Let's begin with a phenylalanine, a flat aromatic ring in a helical site made mostly of aliphatic and polar side chains. It belongs to our target, a bacterial methyl-accepting chemotaxis protein.

Here is the target sequence: MHAVEALNQQAEKVEEIISLVSDIAEQTNLLTLNASIEAARAGEHGKGFAVVADEVRKLADESSKAVQGVRDLIQNIQSEVGNVVSNIESQVKAASDDLPKRRKQAKCLQLWKVLFK

And here is the starting design, a 93-residue minibinder with three helices: SDEEDDEEAAEEAAEEARESRDEVREDFERAEESDDPILDRIEVGIKGLRRAGEIVERAVERFGFSGEELRRAIENPGERIQIAERALEALRS

The two are predicted to dock like this:
Amino acid sequence: MHAVEALNQQAEKVEEIISLVSDIAEQTNLLTLNASIEAARAGEHGKGFAVVADEVRKLADESSKAVQGVRDLIQNIQSEVGNVVSNIESQVKAASDDLPKRRKQAKCLQLWKVLFK
Amino acid sequence: SDEEDDEEAAEEAAEEARESRDEVREDFERAEESDDPILDRIEVGIKGLRRAGEIVERAVERFGFSGEELRRAIENPGERIQIAERALEALRS
């Protein structure tokens, strides 16, 4: 039980970082829009800056894509851990362990170790 | 001339951003097959955003834009990037 709770706490910390990265990417997109507006106000002197702003926006988009999908993977791990906990609580009253449930529990722990070291 | 020097600097900064995008794509492909794909993907995202902020900051300084709001907007993402980097380091340890 404590090991499963620790795994959930780590997954929550990863979710917090993903949310922070997504927020920073949104701020960067707004920054590049503001930079494009300032470039337009600068006229001829701002034409180069407008190009830079657009390329930085694209860079921010690619950086955000790098973290896409991680949220789903973490949520799948959290869901499987929750299922394992529920199955363990239900099986405490059982006479013997169910091999498929033990295999599923082992797979969840193995995946966690691979993903988080 | 100063205008030609400014245009060359802007083209160089834009090229740096494009090169950084290519590096993000390459690092992402490596992260997909790494031993720690979740944390490595997050690191790729943080690194790319850090470079984006640095490129804009240098461009603002080079071109002398006087927008204090723009300068402050660059500083805020930089501070939050540092928070994300420290959080990632804690998870890796």

The ring is target F49, and the end of the binder's second helix and the loop after it lie against it. Every structure and every effect on binding here is computed by a prediction model, not measured. All mutations are in the binder, and each candidate is compared with its parent, the best design so far.

We start with E3L. The predicted verdict is an equivalent binder. In the first helix, binder E3 sits near target E44, a like charge. Leucine removes that pairing but only grazes target E44 and H45, and the parent stays.

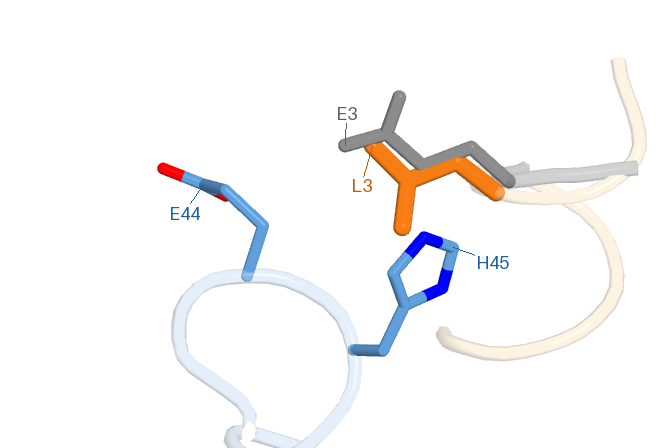
E3L beside target E44 and H45, with the old side chain gray, the new one orange and target residues blue. These views use one predicted model apiece and draw its polar contacts as dashes; the text follows the consensus of the predictions, so the two can differ.

Next is R21M. The way I read the prediction, this is a large loss for binding. Binder R21, in the first helix, forms a salt bridge with target E55 and lies against K58, L59 and E62. With methionine, the model cannot place the binder reliably. I infer that the positive charge is valuable here, despite target K58 nearby.

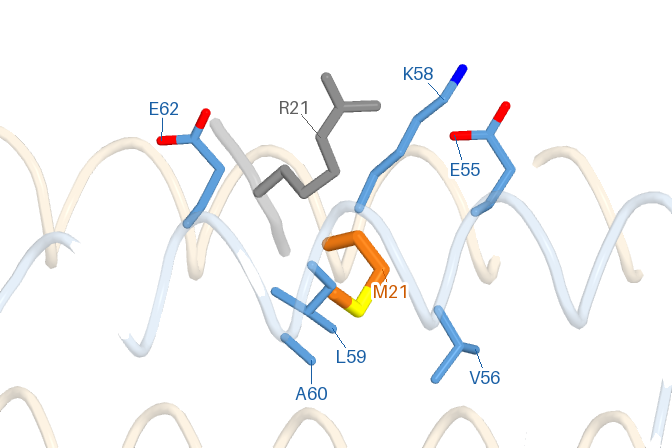
R21M laid onto the parent's pose, near target E55, K58, L59 and E62.

The R18K+I42Q+R51P candidate looks, in the model, like a far worse binder than the parent. Binder R18 pairs with target E55, I42 contacts target I18 and V67, and R51 just brushes target L59. No dependable pose remains. Lysine keeps the charge, but glutamine brings polarity to a greasy patch and proline may disrupt the second helix. We cannot separate these effects.

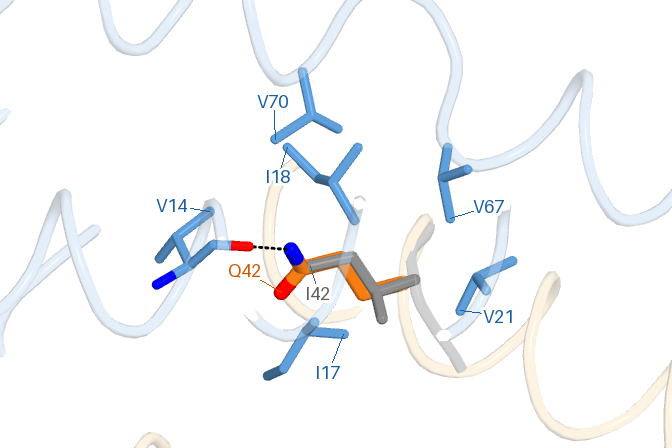
I42Q with target I18, V67 and their neighbors.

For A10F+I38H+G48M, the predicted verdict is a severely impaired binder, with no settled pose. Binder I38, in the second helix, nestles among target V70, L73, I74, L115 and F116, a hydrophobic cluster that may suit histidine poorly. The other mutations add bulk, at binder 10 against target G48, and at binder 48 near target L59 and S63. Any could contribute.

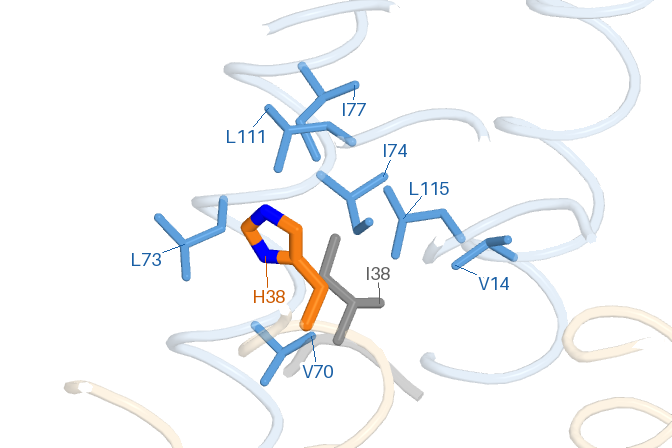
I38H among target V70, L73, I74 and L115.

Now F65M, which I read as a predicted loss for binding. From the loop, binder F65 covers target A42, G46 and F49. Methionine keeps F49 and reaches E38, but gives up the other two. Perhaps a thin, flexible chain fills this spot less well.

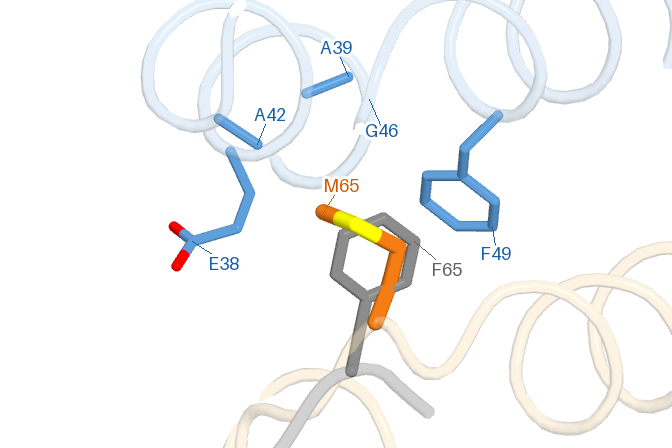
F65M near target E38, A42, G46 and F49.

The I38E+G45I+F65D candidate is expected to bind far worse than the parent. Two hydrophobic contacts become acids, one facing the target's V70 cluster and one facing its F49. Binder G45, which skims target S63, A66 and V67, gains a branched side chain. The pose becomes uncertain, plausibly through buried charge, crowding or both.

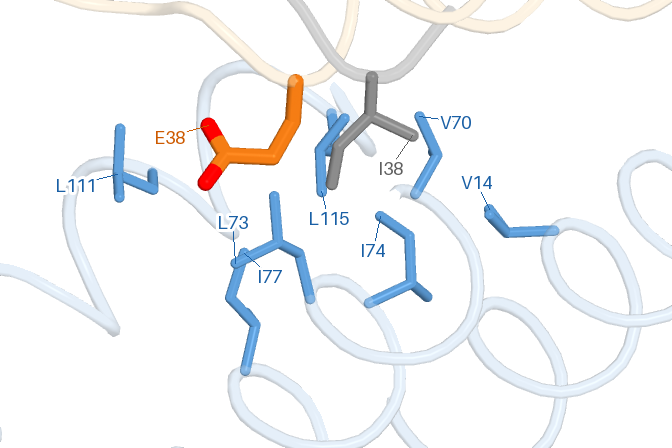
I38E facing target V70, L73, I74 and L115.

Take P37F+R51V+I83M. The computed verdict is a badly impaired binder. Binder P37, early in the second helix, rests on target L115, R51 hardly meets the target, and I83, in the third helix, rests on target L20. The model finds no convincing arrangement, and these contacts don't tell us why.

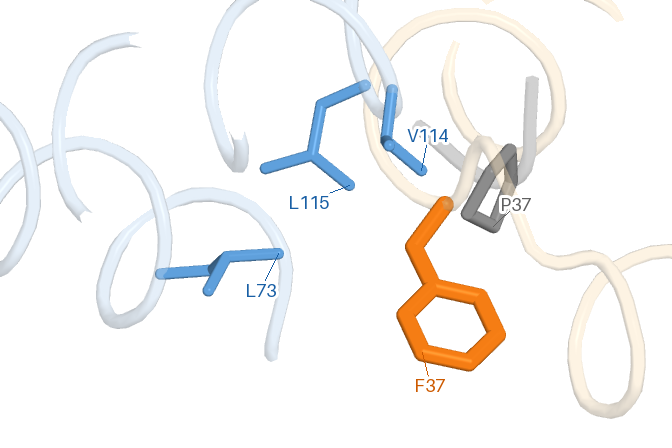
P37F laid onto the parent's pose, by target L73, V114 and L115.

Then comes A13G+F65L+A73Q. As I see it, this is a predicted gain for binding. Binder L65 keeps target F49 and trades A42 and G46 for A35 and A39. In the third helix, binder A73 only grazed target L31, whereas glutamine's amide forms a hydrogen bond with target N34. Binder G13 largely lets go of target V52.

Elsewhere, binder F63 meets target G48 and binder N76 hydrogen-bonds to target Q27, while binder I38 loses target F116 and binder L70 loses target L31. No single mutation can take the credit, and all three go into the new parent.

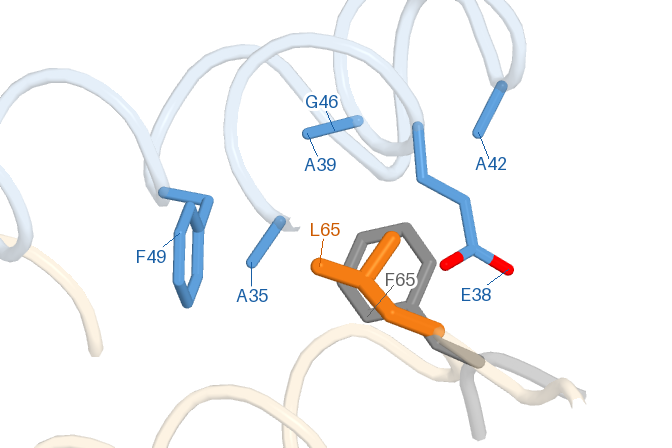
F65L with target A35, A39, A42, G46 and F49.

The V44T+G45K+V60I candidate looks far weaker than its parent in the prediction, and has no reliable pose. Along the second helix, binder V44 touches target A66, binder V60 touches target F49, and binder G45 lies beside target S63, A66 and V67. Lysine may not fit where glycine did, though the other two mutations cloud that reading.

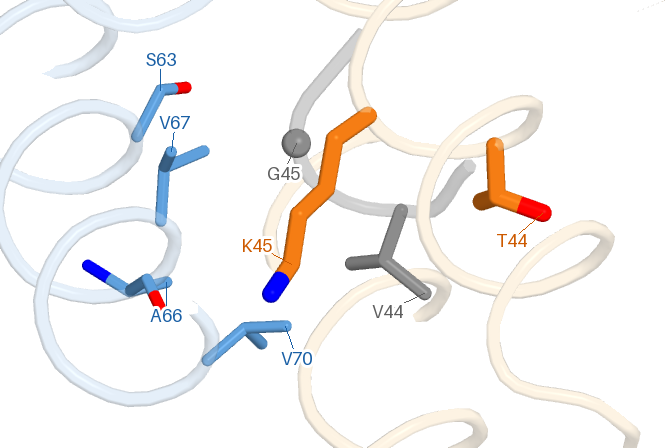
G45K and V44T opposite target S63, A66, V67 and V70.

For A17V+R21Y+Q73L, the modelled verdict is a greatly impaired binder. Tyrosine cannot make binder R21's salt bridge to target E55, and leucine cannot make binder Q73's hydrogen bond to target N34. Valine adds bulk where binder A17 meets target E55 and V56. The docking becomes unreliable, as it did when R21 alone was replaced.

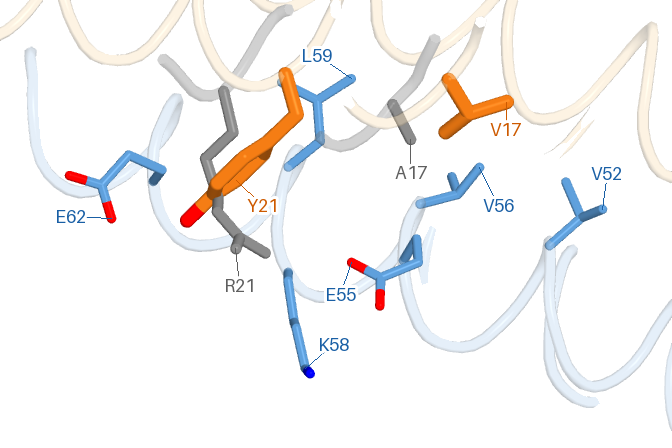
R21Y and A17V laid onto the parent's pose, near target E55, V56, L59 and E62.

A14V+L49A+I81N is, to my eye, a large predicted loss for binding. Binder L49 reaches from the second helix to target V21, I24, A25, A60 and S63, and binder I81 also contacts target I24. Shortening one and making the other polar probably strips this hydrophobic patch, though valine at binder 14 could also crowd target E55. No trustworthy pose emerges.

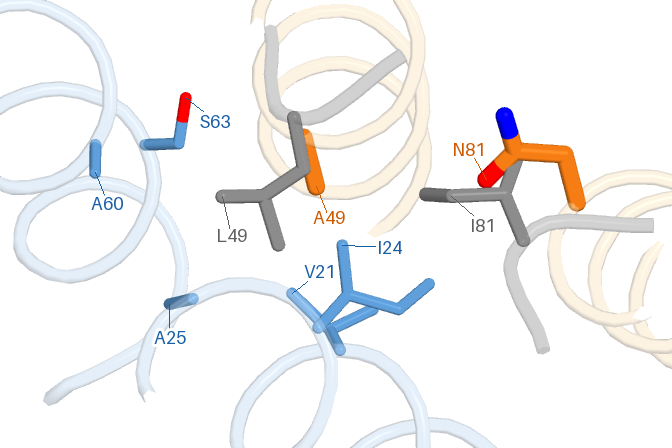
L49A and I81N around target V21, I24, A25, A60 and S63.

The S66A candidate comes out as a far worse predicted binder than the parent. Binder S66, in the loop, makes only glancing contact with target E38, yet without its hydroxyl the model cannot settle on a pose. The contacts don't explain this, though serine might help shape the loop.

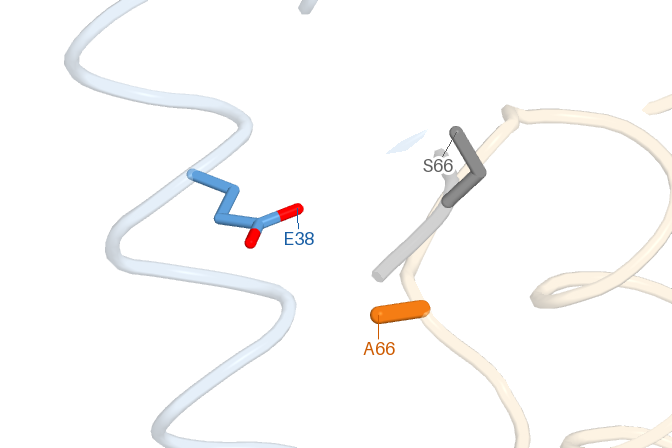
S66A beside target E38.

Now I46Y. The predicted verdict is a heavily impaired binder. In the parent's second helix, I46 lightly touches target I17 and V21. Tyrosine leaves the placement in doubt, perhaps because a large ring with a polar tip fits badly between the helices.

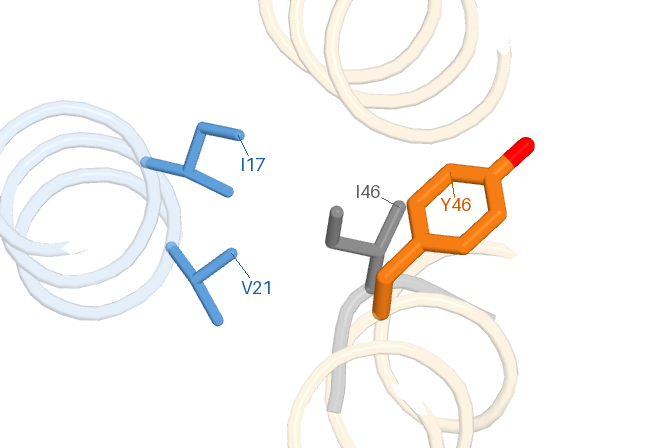
I46Y near target I17 and V21.

Consider V24L, which I read as a gain in predicted binding. In the first helix, valine touches target E62, and the longer leucine reaches S63 as well. Binder R21 adds a salt bridge to target E62, binder R41 meets target G69, and binder I42 meets target V70. Some contacts go, including binder A14's with target E55 and binder R41's hydrogen bond to the backbone of target Q68. The extra reach plausibly seats the helix better, and this becomes the parent.

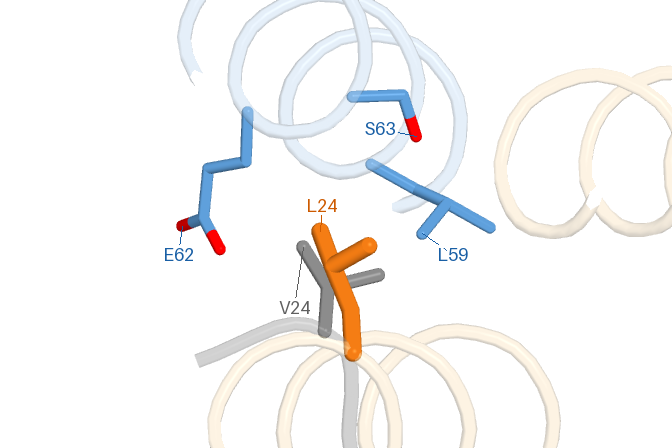
V24L against target L59, E62 and S63.

On this parent, E3L looks like neither a better nor a worse binder in the model. Leucine replaces the like-charge pairing and now rests against target E44 and H45. Binder A14 gains target V51, while binder G67 loses a backbone hydrogen bond to target E38. We keep the parent.

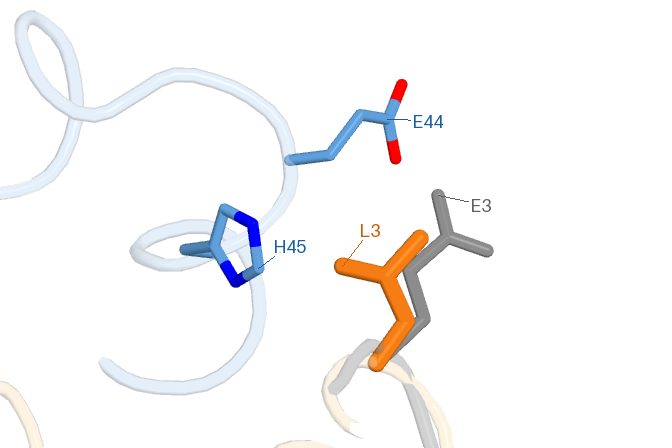
E3L next to target E44 and H45.

For L65A, the computed verdict is a severely impaired binder. Binder L65 spans target A35, E38, A39 and F49, while alanine holds no lasting contact. Binder L70 moves onto target F49, but the hydrogen bonds from binder G67 to target E38 and binder Q73 to target N34 disappear. I infer that leucine anchors this whole stretch.

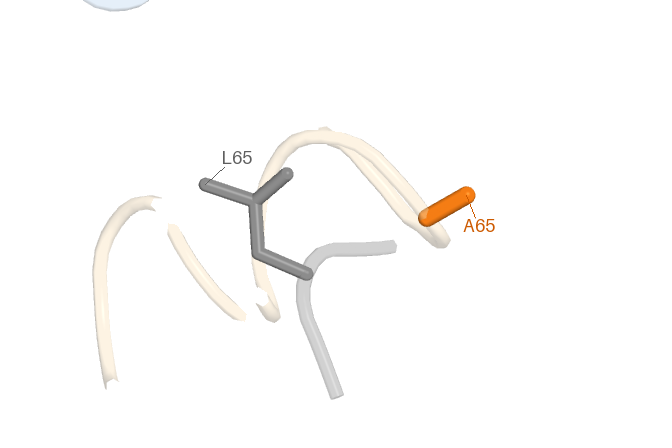
L65A with the parent laid onto the new pose, and no target residue close enough to draw.

I42M, the way I see it, is a non-event for predicted binding. Binder I42 touches target V70, and methionine adds target V14 and I17, while binder L49 gains a backbone hydrogen bond to target S63. More contacts bring no clear benefit here, so isoleucine stays.

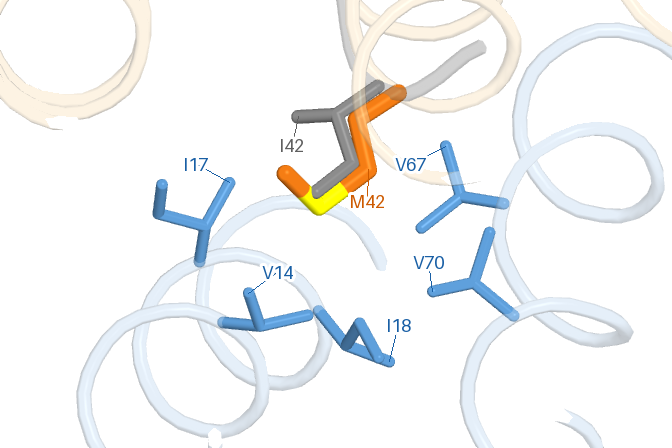
I42M among target V14, I17 and V70.

The P77I candidate is predicted to be a better binder than the parent. In the third helix, proline scarcely reaches target Q27. Isoleucine lies against both Q27 and L31, and binder Q73 now contacts target L31 too, although binder R41 loses target G69. Covering that leucine probably helps, as may removing a proline from a helix. We carry this forward.

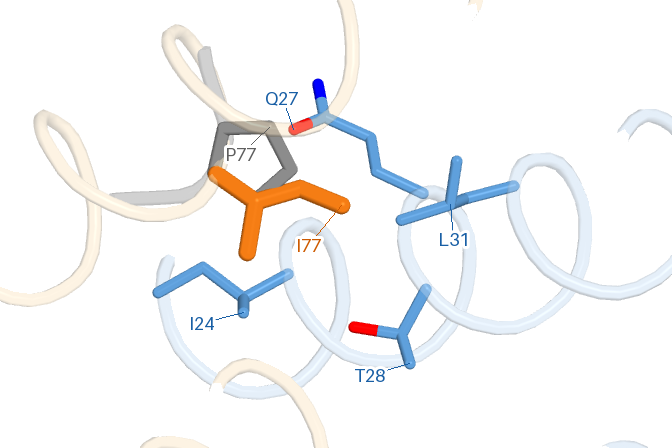
P77I with target I24, Q27, T28 and L31.

With that parent, we try E3L again. The predicted verdict is an equivalent binder. Leucine again swaps a nearby like charge for contact with target E44 and H45, which suggests this edge matters little. The parent stands.

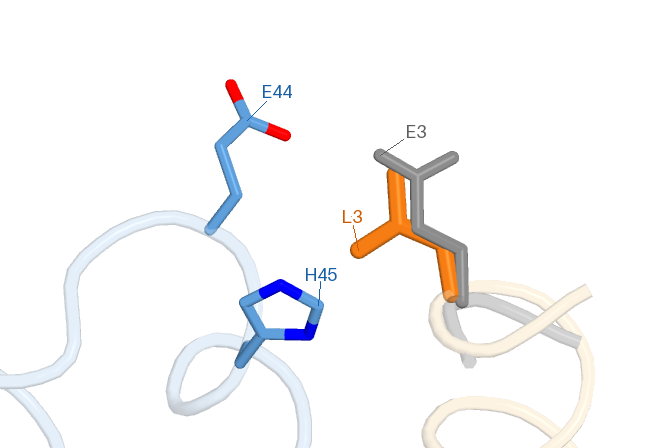
E3L alongside target E44 and H45.

So the best design carries A13G+V24L+F65L+A73Q+P77I. It is predicted to bind far better than the start, and the model is confident of its interface.

Here is its sequence: SDEEDDEEAAEEGAEEARESRDELREDFERAEESDDPILDRIEVGIKGLRRAGEIVERAVERFGLSGEELRRQIENIGERIQIAERALEALRS

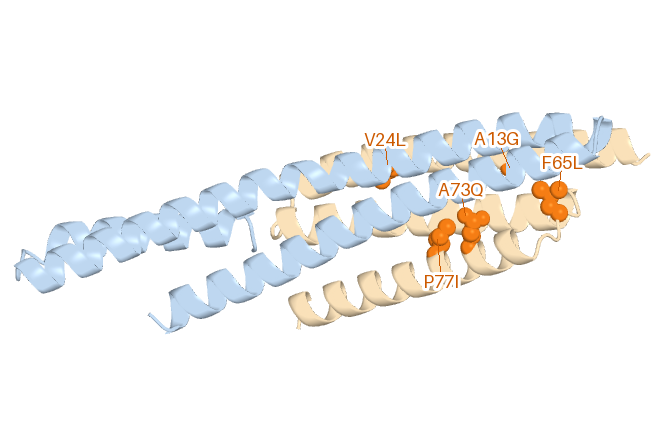
The final complex, with the target pale blue, the binder pale orange and the side chains that differ from the start as orange spheres.

What does this target want? The predictions favor well-fitted aliphatic side chains: leucine at binder 65 beside target F49, leucine at binder 24 against target E62 and S63, and isoleucine at binder 77 over target Q27 and L31. Binder I38 and L49 cover broad hydrophobic patches, though they were only changed alongside other positions. Among polar residues, the predictions favor arginine at binder 21 for target E55 and E62, and keeping serine at binder 66. Glutamine at binder 73 pairs with target N34, but was never tested alone.

They argue against alanine at binder 65, tyrosine at binder 46 and losing R21. More tentatively, avoid polar groups on the hydrophobic patches and bulk at binder G45. And expect little from leucine at binder 3 or methionine at binder 42, where extra contacts leave predicted binding about the same.